Researcher: The target is the toxin HigB-2 from Marinococcus: MHREFIYTPTFDKRWERLKLSDTDLRELEQLLLEDPERGDTETGTGGIKKMRFAPSRSNQGKSGSYRVVYLNIPVTDRTICILIFTKSEQASLSKEEKNELKKLSIQLKQLYGQQ

The starting antibody Fv, numbered sequentially along each chain, is: VH: DVQLQESGPSLVKPSQTLSLTCSVTGDTIEYRVWSWIRKFPGNRLEYMGYVLIADLTFYNPSLKSRISITRDTSKNQYYLDLNSVTTEDTATYYCANGSLEYWGQGTLVTVSA VL: DIVLTQSPATLSVTPGNSVSLSCRASQSVGNNLHWYQQKSHESPRLLIKYASTLESGIPSRFRGRGRGTRFRLSINSVETEDFGMYFCQQSFPVISTFGGGTKLEIK

The two are predicted to dock like this:
Amino acid sequence: MHREFIYTPTFDKRWERLKLSDTDLRELEQLLLEDPERGDTETGTGGIKKMRFAPSRSNQGKSGSYRVVYLNIPVTDRTICILIFTKSEQASLSKEEKNELKKLSIQLKQLYGQQ
Amino acid sequence: DVQLQESGPSLVKPSQTLSLTCSVTGDTIEYRVWSWIRKFPGNRLEYMGYVLIADLTFYNPSLKSRISITRDTSKNQYYLDLNSVTTEDTATYYCANGSLEYWGQGTLVTVSA
Amino acid sequence: DIVLTQSPATLSVTPGNSVSLSCRASQSVGNNLHWYQQKSHESPRLLIKYASTLESGIPSRFRGRGRGTRFRLSINSVETEDFGMYFCQQSFPVISTFGGGTKLEIK
Repeated sequence: MHREFIYTPTFDKRWERLKLSDTDLRELEQLLLEDPERGDTETGTGGIKKMRFAPSRSNQGKSGSYRVVYLNIPVTDRTICILIFTKSEQASLSKEEKNELKKLSIQLKQLYGQQ
Repeated sequence: DVQLQESGPSLVKPSQTLSLTCSVTGDTIEYRVWSWIRKFPGNRLEYMGYVLIADLTFYNPSLKSRISITRDTSKNQYYLDLNSVTTEDTATYYCANGSLEYWGQGTLVTVSA
Repeated sequence: DIVLTQSPATLSVTPGNSVSLSCRASQSVGNNLHWYQQKSHESPRLLIKYASTLESGIPSRFRGRGRGTRFRLSINSVETEDFGMYFCQQSFPVISTFGGGTKLEIK
């Protein structure tokens, strides 16, 4: 039983800027191992999901300060973590942003959806 | 009612970094995609790249090691940095939204010794 | 990269006549092909989005058609303000590219 997690350079850079730790990342990975489909699907993105993330060592609770945007590829048991941001930065994704994420999802499925 | 305005130097020396600012008025830069395009002498257009939420960027592969596009939502601005310029980077530079419906007026940047 | 080839490079026309401009893509872009007009000392102006959808405020004499790899922009009864450069642009599935342009000039 395993799942490969892939992190975009943007996700890694933002993880560091938000001062999130490796322990926090293991928590995120555990949530996605338990249910890779737990986030809400962003309509018009080709299956990209957004989930709330509140690290247990954070004093902000489950309503959380973080949103994680990711793509799950069940065929190859891969999860690509694309973005992380705070609710204060942006509460939702626009139609224009979703359209660009759709282009990305197609490329990621081509790159990571083949065994 | 969205307006974009490019600003920055009109002359840059070879090997330096070309830095441009796009100021956006009439709307906030959150929730949109923002791009840079350039037009070379001889009327050839080149799409340089774009930025959106959480500083997610996509760059033209021909520029990928030299280009950086960033944004500052508190100033309602986004930026182009193009490093190691040569005379071949002489062009009119435009900022635009992602669907290229709204364009700035363009700024000519000449790369010359 | 997707290469867009526009033809002809220059098109001379008497006002009142109709013209058609061609854009060919090196691989299919579906309907993700857009048309722009650029006059001297102006920024490009979006005319047609998604191959055939007229942008708000653009005169109905402009018409786009095509899908896949072959696209055309038609201008019925060319007016004097229509002279200038015309570019096609693809937006999917890779980073955008532009065609080399067609210059529409008075005959």

What does the site look like?

Modeller: Structures and binding changes here are computed, reflecting how a prediction model rates each variant's interface. The target offers a helix bearing Glu96, Glu97, Glu100 and Lys103, strand residues Leu83 and Phe85, a loop from Gln90 to Ser94, and a helix carrying Thr10, Arg14 and Arg17. Heavy CDR-H1 meets the loop and glutamates, CDR-H2 reaches across the strand to the arginines, and light CDR-L3 lies near target Lys103.

Researcher: Is the heavy V33H variant going to bind worse?

Modeller: Yes, far worse in the prediction. Heavy Val33, in CDR-H1, rests against target Glu96, Glu97 and Glu100, its backbone hydrogen-bonding to Glu96. Histidine yields no reliable placement, so crowding by the ring is only a guess.

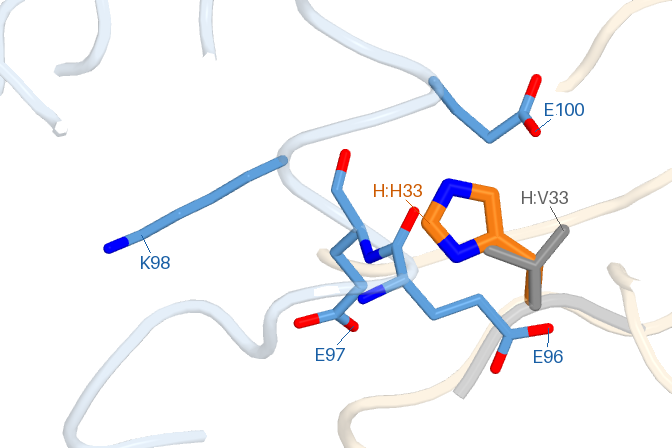
Heavy V33H laid onto the template's pose near target Glu96, Glu97 and Glu100, with the old side chain gray, the new one orange and target residues blue. Here and below, any dashes link polar atoms that lie close in one sampled model; the text goes by what most predictions agree on, which may be fewer bonds.

Researcher: True or false: heavy I53F would cost some binding.

Modeller: True, a large predicted loss. Heavy Ile53, in CDR-H2, nestles among target Phe85, Gln90, Leu93 and Glu97. The variant cannot be placed with confidence; perhaps a rigid aromatic ring is too big for that space.

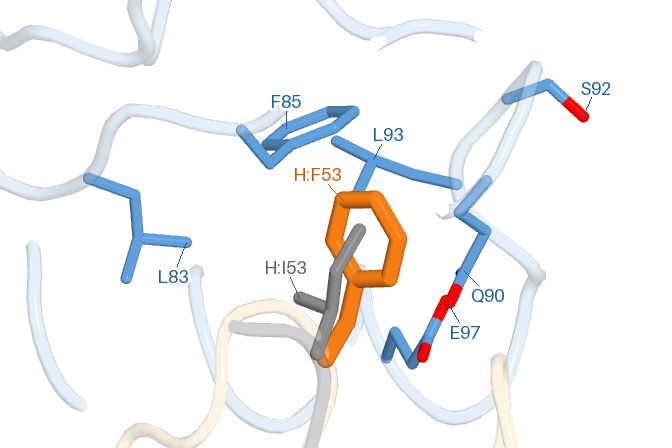
Heavy I53F laid onto the template's pose among target Leu83, Phe85, Gln90, Leu93 and Glu97.

Researcher: How does heavy Y50N+D55Y change affinity?

Modeller: The model lowers it sharply. In CDR-H2, heavy Tyr50 touches and hydrogen-bonds to target Glu100, while heavy Asp55 forms salt bridges with target Arg14 and Arg17. No dependable pose emerges, and this step cannot divide the blame.

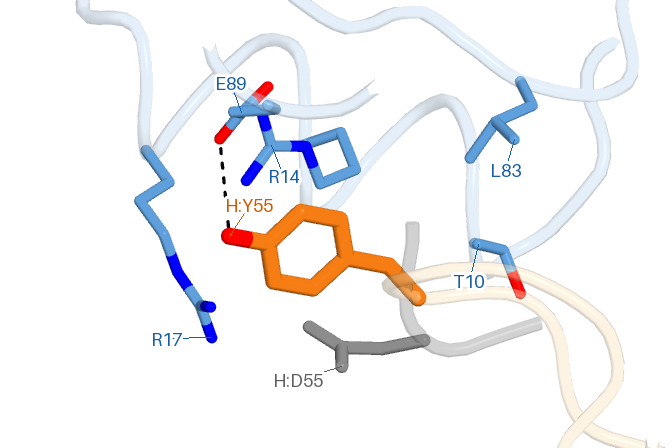
Heavy D55Y near target Arg14, Arg17 and Glu89.

Researcher: Would heavy E30R be a step backward?

Modeller: No, a predicted step forward, and it enters the template. Heavy Glu30, in CDR-H1, only grazes target Glu89 and Gln90. Arginine grazes those and Ser88, while heavy Tyr31 gains a backbone hydrogen bond to target Gln90. Replacing a negative charge with a positive one near a glutamate plausibly helps, although no salt bridge appears.

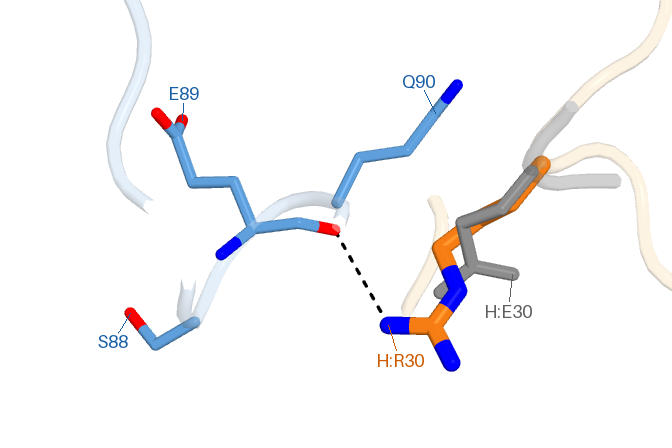
Heavy E30R beside target Ser88, Glu89 and Gln90.

Researcher: Is heavy D55Y alone going to bind worse?

Modeller: Yes, the prediction is worse. In this template heavy Asp55 pairs with target Arg17. Tyrosine gives up that salt bridge and leans on target Arg14, and heavy Tyr31 loses hydrogen bonds to the target loop. An acid seems to suit these arginines better than a neutral ring.

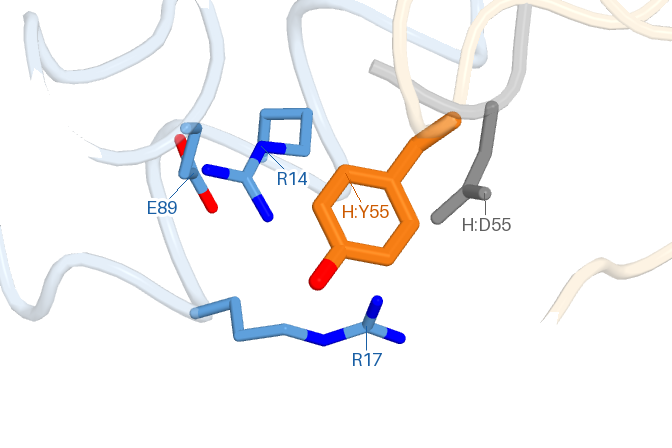
Heavy D55Y with target Arg14, Arg17 and Glu89.

Researcher: True or false: heavy V33K would give up some binding.

Modeller: False; predicted binding is retained, and the template stays. The pose shifts, however. Lysine leaves valine's contacts with target Glu96 and Glu100 and merely brushes Gln107. Heavy Tyr31 trades target Gln90 and Ala91 for Glu96 and Glu97, and heavy Ile53 reaches target Leu101, which may compensate.

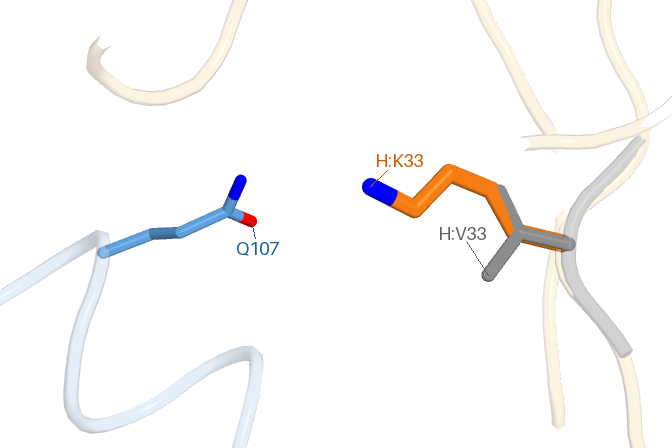
Heavy V33K near target Gln107, with the old binder laid onto the new pose.

Researcher: How does heavy V33H change affinity now that heavy Arg30 is present?

Modeller: It probably lowers it, though the predicted drop is less severe than before. Histidine hydrogen-bonds to target Glu100 but loses valine's hold on Glu96. The pose shifts, with heavy Tyr31 and Ile53 changing partners as they do for lysine. Both larger residues seem to displace the binder; the contacts don't explain why histidine fares worse.

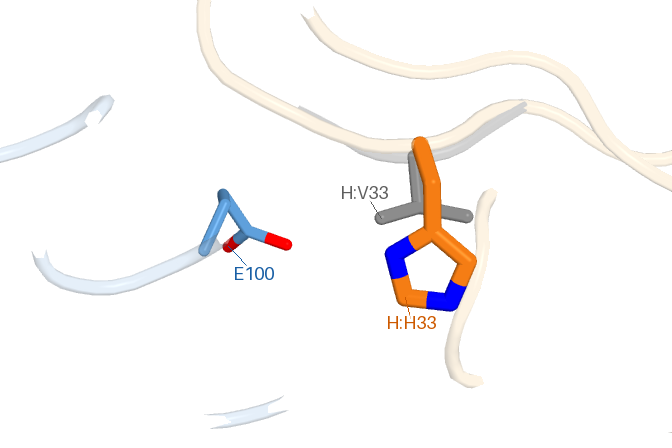
Heavy V33H beside target Glu100, with the old binder laid onto the new pose.

Researcher: Would heavy T57I set the binder back?

Modeller: Yes, modelled binding worsens. Either side chain at this CDR-H2 position just skims target Thr10. Elsewhere, heavy Tyr31 loses hydrogen bonds to target Gln90 and Ala91, while CDR-H3 gains bonds to target Glu96. Any effect looks indirect, with no clear local cause.

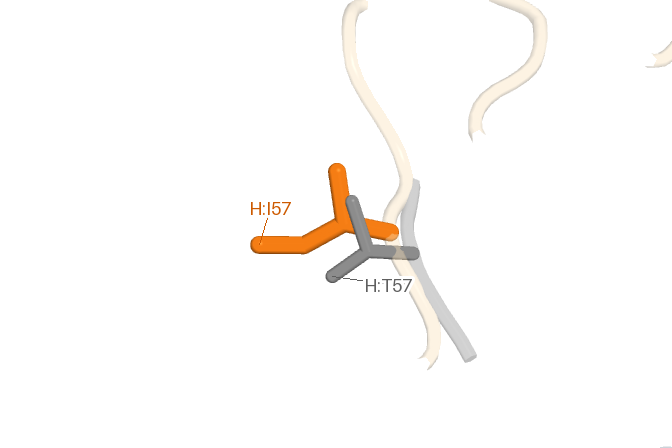
Heavy T57I, with no target residue close enough to draw.

Researcher: Is the light P93L variant going to bind worse?

Modeller: No, it is predicted to bind better and becomes the template. Light Pro93, in CDR-L3, has only glancing contact with target Lys103; leucine extends that to Gln107. Heavy Ile53 gains a backbone hydrogen bond to target Glu97, while heavy Tyr31 loses its bond to target Gln90. Longer reach or a freer backbone may help seat the binder along the helix.

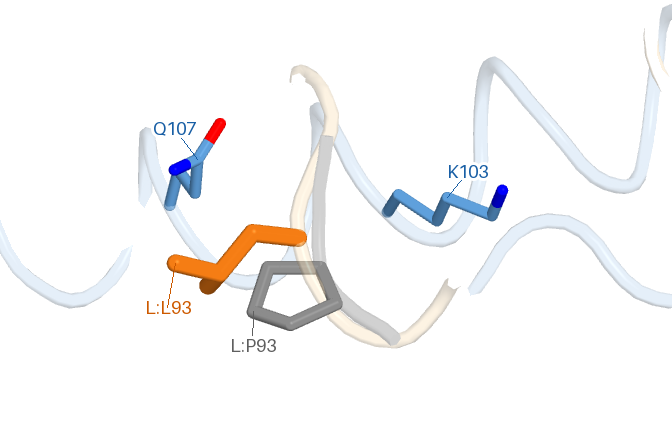
Light P93L beside target Lys103 and Gln107.

Researcher: True or false: heavy R32T would cost binding.

Modeller: True, the model loses binding. Heavy Arg32, in CDR-H1, sits at the fringe of target Glu96 and Glu97. Threonine comes closer, touching Glu96 and bonding to Glu97 through its backbone, but the backbone bonds from heavy Tyr31 to target Ser94 and heavy Ile53 to target Glu97 disappear. Losing a positive charge near these acids may also hurt.

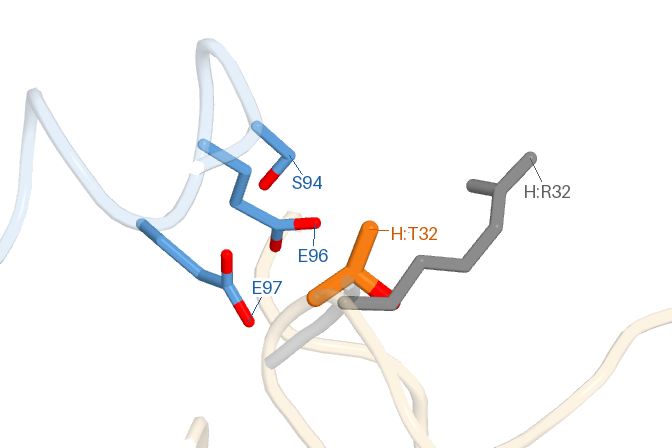
Heavy R32T with target Ser94, Glu96 and Glu97.

Researcher: What does heavy L52M+A54V do to affinity?

Modeller: It raises predicted affinity, and both CDR-H2 mutations join the template. Heavy Leu52 touches target Glu97, whereas methionine also spans Glu100 and Leu101. Heavy Ala54 lies against target Arg14; valine meets Phe85 and Glu89 instead. Heavy Ile53 adds target Leu83, and light Val94 gains a backbone bond to target Gln107. Fuller hydrophobic coverage is a reasonable explanation, but neither mutation can be credited alone.

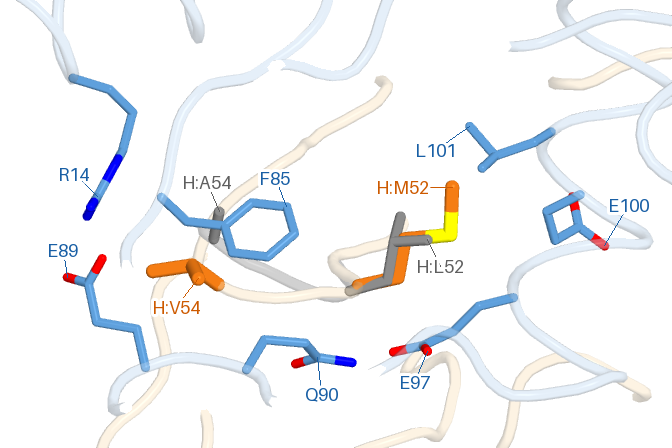
Heavy L52M+A54V among target Arg14, Phe85, Glu89, Glu97, Glu100 and Leu101.

Researcher: Would heavy V33K+light L93Q be a step backward?

Modeller: Yes, expected binding falls. Heavy Lys33 forms a salt bridge with target Glu100, but loses valine's contacts with target Glu96 and approaches the like charge of target Lys103. Light Leu93 now rests on target Gln107, which glutamine only brushes. Heavy Tyr31 also loses its loop hydrogen bonds. Lysine alone is neutral on an earlier template, but that doesn't establish which mutation costs here.

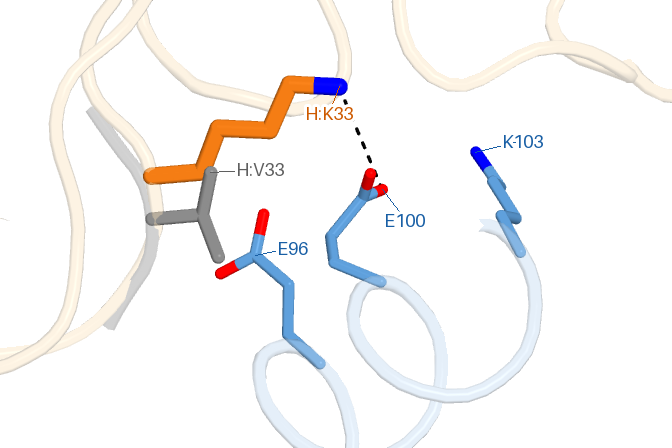
Heavy V33K near target Glu96, Glu100 and Lys103.

Researcher: Is the heavy Y31G variant going to bind worse?

Modeller: No, about equally in the prediction, so the template keeps tyrosine. Heavy Tyr31 lies against target Gln90 and Ser92 and hydrogen-bonds to the Ala91 backbone. Glycine preserves only the backbone bond to target Ser94. Heavy Arg32 gains a salt bridge with target Glu96, which may offset losing the ring.

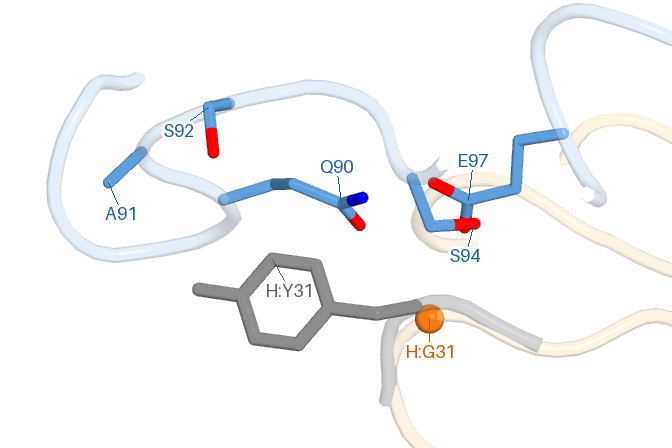
Heavy Y31G beside target Gln90, Ala91, Ser92 and Ser94.

Researcher: True or false: heavy Y31G+light F92Y would sacrifice binding.

Modeller: False; computed binding holds level, and the template is unchanged. Heavy Gly31 again keeps the bond to target Ser94, and heavy Arg32 again pairs with target Glu96. In CDR-L3, light Phe92 skims target Lys103, and tyrosine adds only faint contact with Ile106 and Gln110. Its hydroxyl apparently contributes little at this edge.

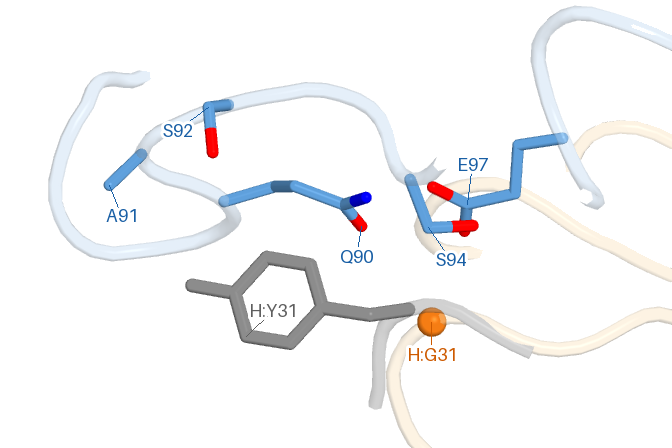
Heavy Y31G, from the paired variant, with target Gln90, Ala91, Ser92 and Ser94.

Researcher: How does heavy V33E+Y50Q affect affinity?

Modeller: Predicted affinity falls steeply. Heavy Val33 and Tyr50 both lie against target Glu100, with the tyrosine hydrogen-bonding to it. The variant has no trustworthy pose. An added acid could repel the target's glutamates, and glutamine lacks tyrosine's broad ring, but their effects cannot be separated.

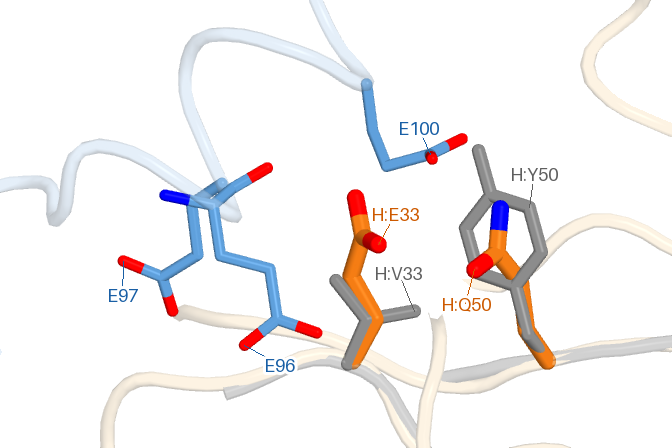
Heavy V33E+Y50Q laid onto the template's pose near target Glu96, Glu97 and Glu100.

Researcher: Would heavy L56N move the binder backward?

Modeller: Yes, a long way in the prediction. Heavy Leu56, in CDR-H2, covers target Thr10, Ile82 and Leu83. Asparagine keeps Thr10 and Leu83 and even hydrogen-bonds to Thr10, but loses Ile82. Heavy Tyr50 also loses its bond to target Glu100. A polar amide seems a poor substitute for leucine on this largely hydrophobic patch.

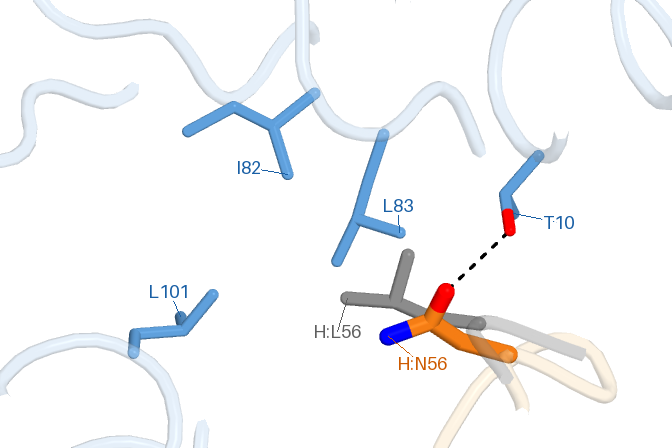
Heavy L56N among target Thr10, Ile82, Leu83 and Leu101.

Researcher: Is the heavy T57P variant going to bind worse?

Modeller: No, it is predicted to bind about equally, and threonine stays. Proline skims target Thr10 just as threonine does, and heavy Ile53 loses contact with target Gln90. Such slight contact doesn't explain why proline is tolerated while isoleucine is not.

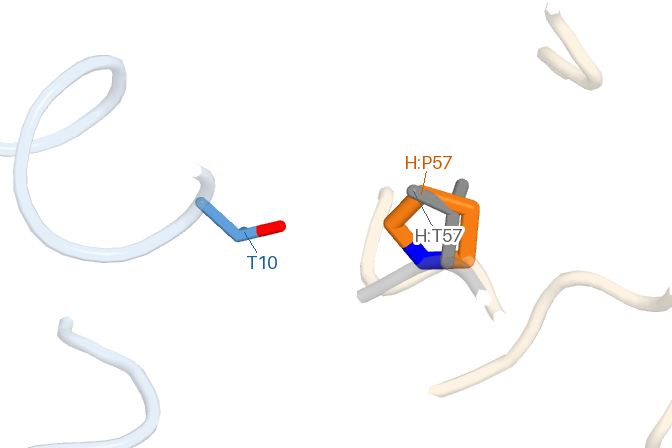
Heavy T57P near target Thr10.

Researcher: Which design comes out best overall?

Modeller: The template carrying heavy E30R+L52M+A54V and light P93L. It is predicted to bind far better than the start, with a confidently modelled interface. Its sequence is: VH: DVQLQESGPSLVKPSQTLSLTCSVTGDTIRYRVWSWIRKFPGNRLEYMGYVMIVDLTFYNPSLKSRISITRDTSKNQYYLDLNSVTTEDTATYYCANGSLEYWGQGTLVTVSA VL: DIVLTQSPATLSVTPGNSVSLSCRASQSVGNNLHWYQQKSHESPRLLIKYASTLESGIPSRFRGRGRGTRFRLSINSVETEDFGMYFCQQSFLVISTFGGGTKLEIK

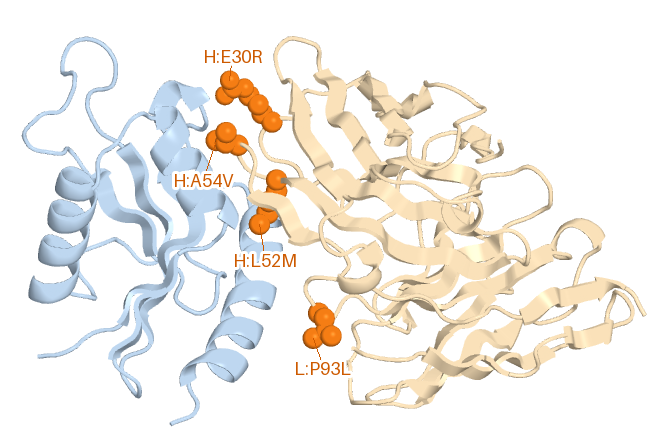
The whole final complex, with the target pale blue, the binder pale orange and side chains that differ from the start as orange spheres.

Researcher: What does this target want from a binder?

Modeller: The predictions favor aliphatic side chains in CDR-H2 over target Ile82, Leu83, Phe85, Leu93 and Leu101: heavy Ile53 and Leu56, joined by Met52 and Val54 as a pair. Heavy Phe58 and light Val94 cover target Leu104, and light Leu93 meets target Gln107.

Around that core, they favor heavy Arg30, which ends up hydrogen-bonded to the target Glu89 backbone, heavy Arg32 near the glutamates, and heavy Asp55 near the arginines. Compact heavy Val33 fits against target Glu96 and Glu100. Heavy Tyr50 bonds to that same Glu100, though it is never changed alone. Heavy position 31 appears able to do without its ring.

In the heavy chain, the predictions disfavor aromatic rings at 53 and 55, asparagine at 56, histidine at 33, threonine at 32, isoleucine at 57, and the paired replacements involving Tyr50. A new hydrogen bond or salt bridge is no assurance of a predicted gain when the surrounding fit suffers.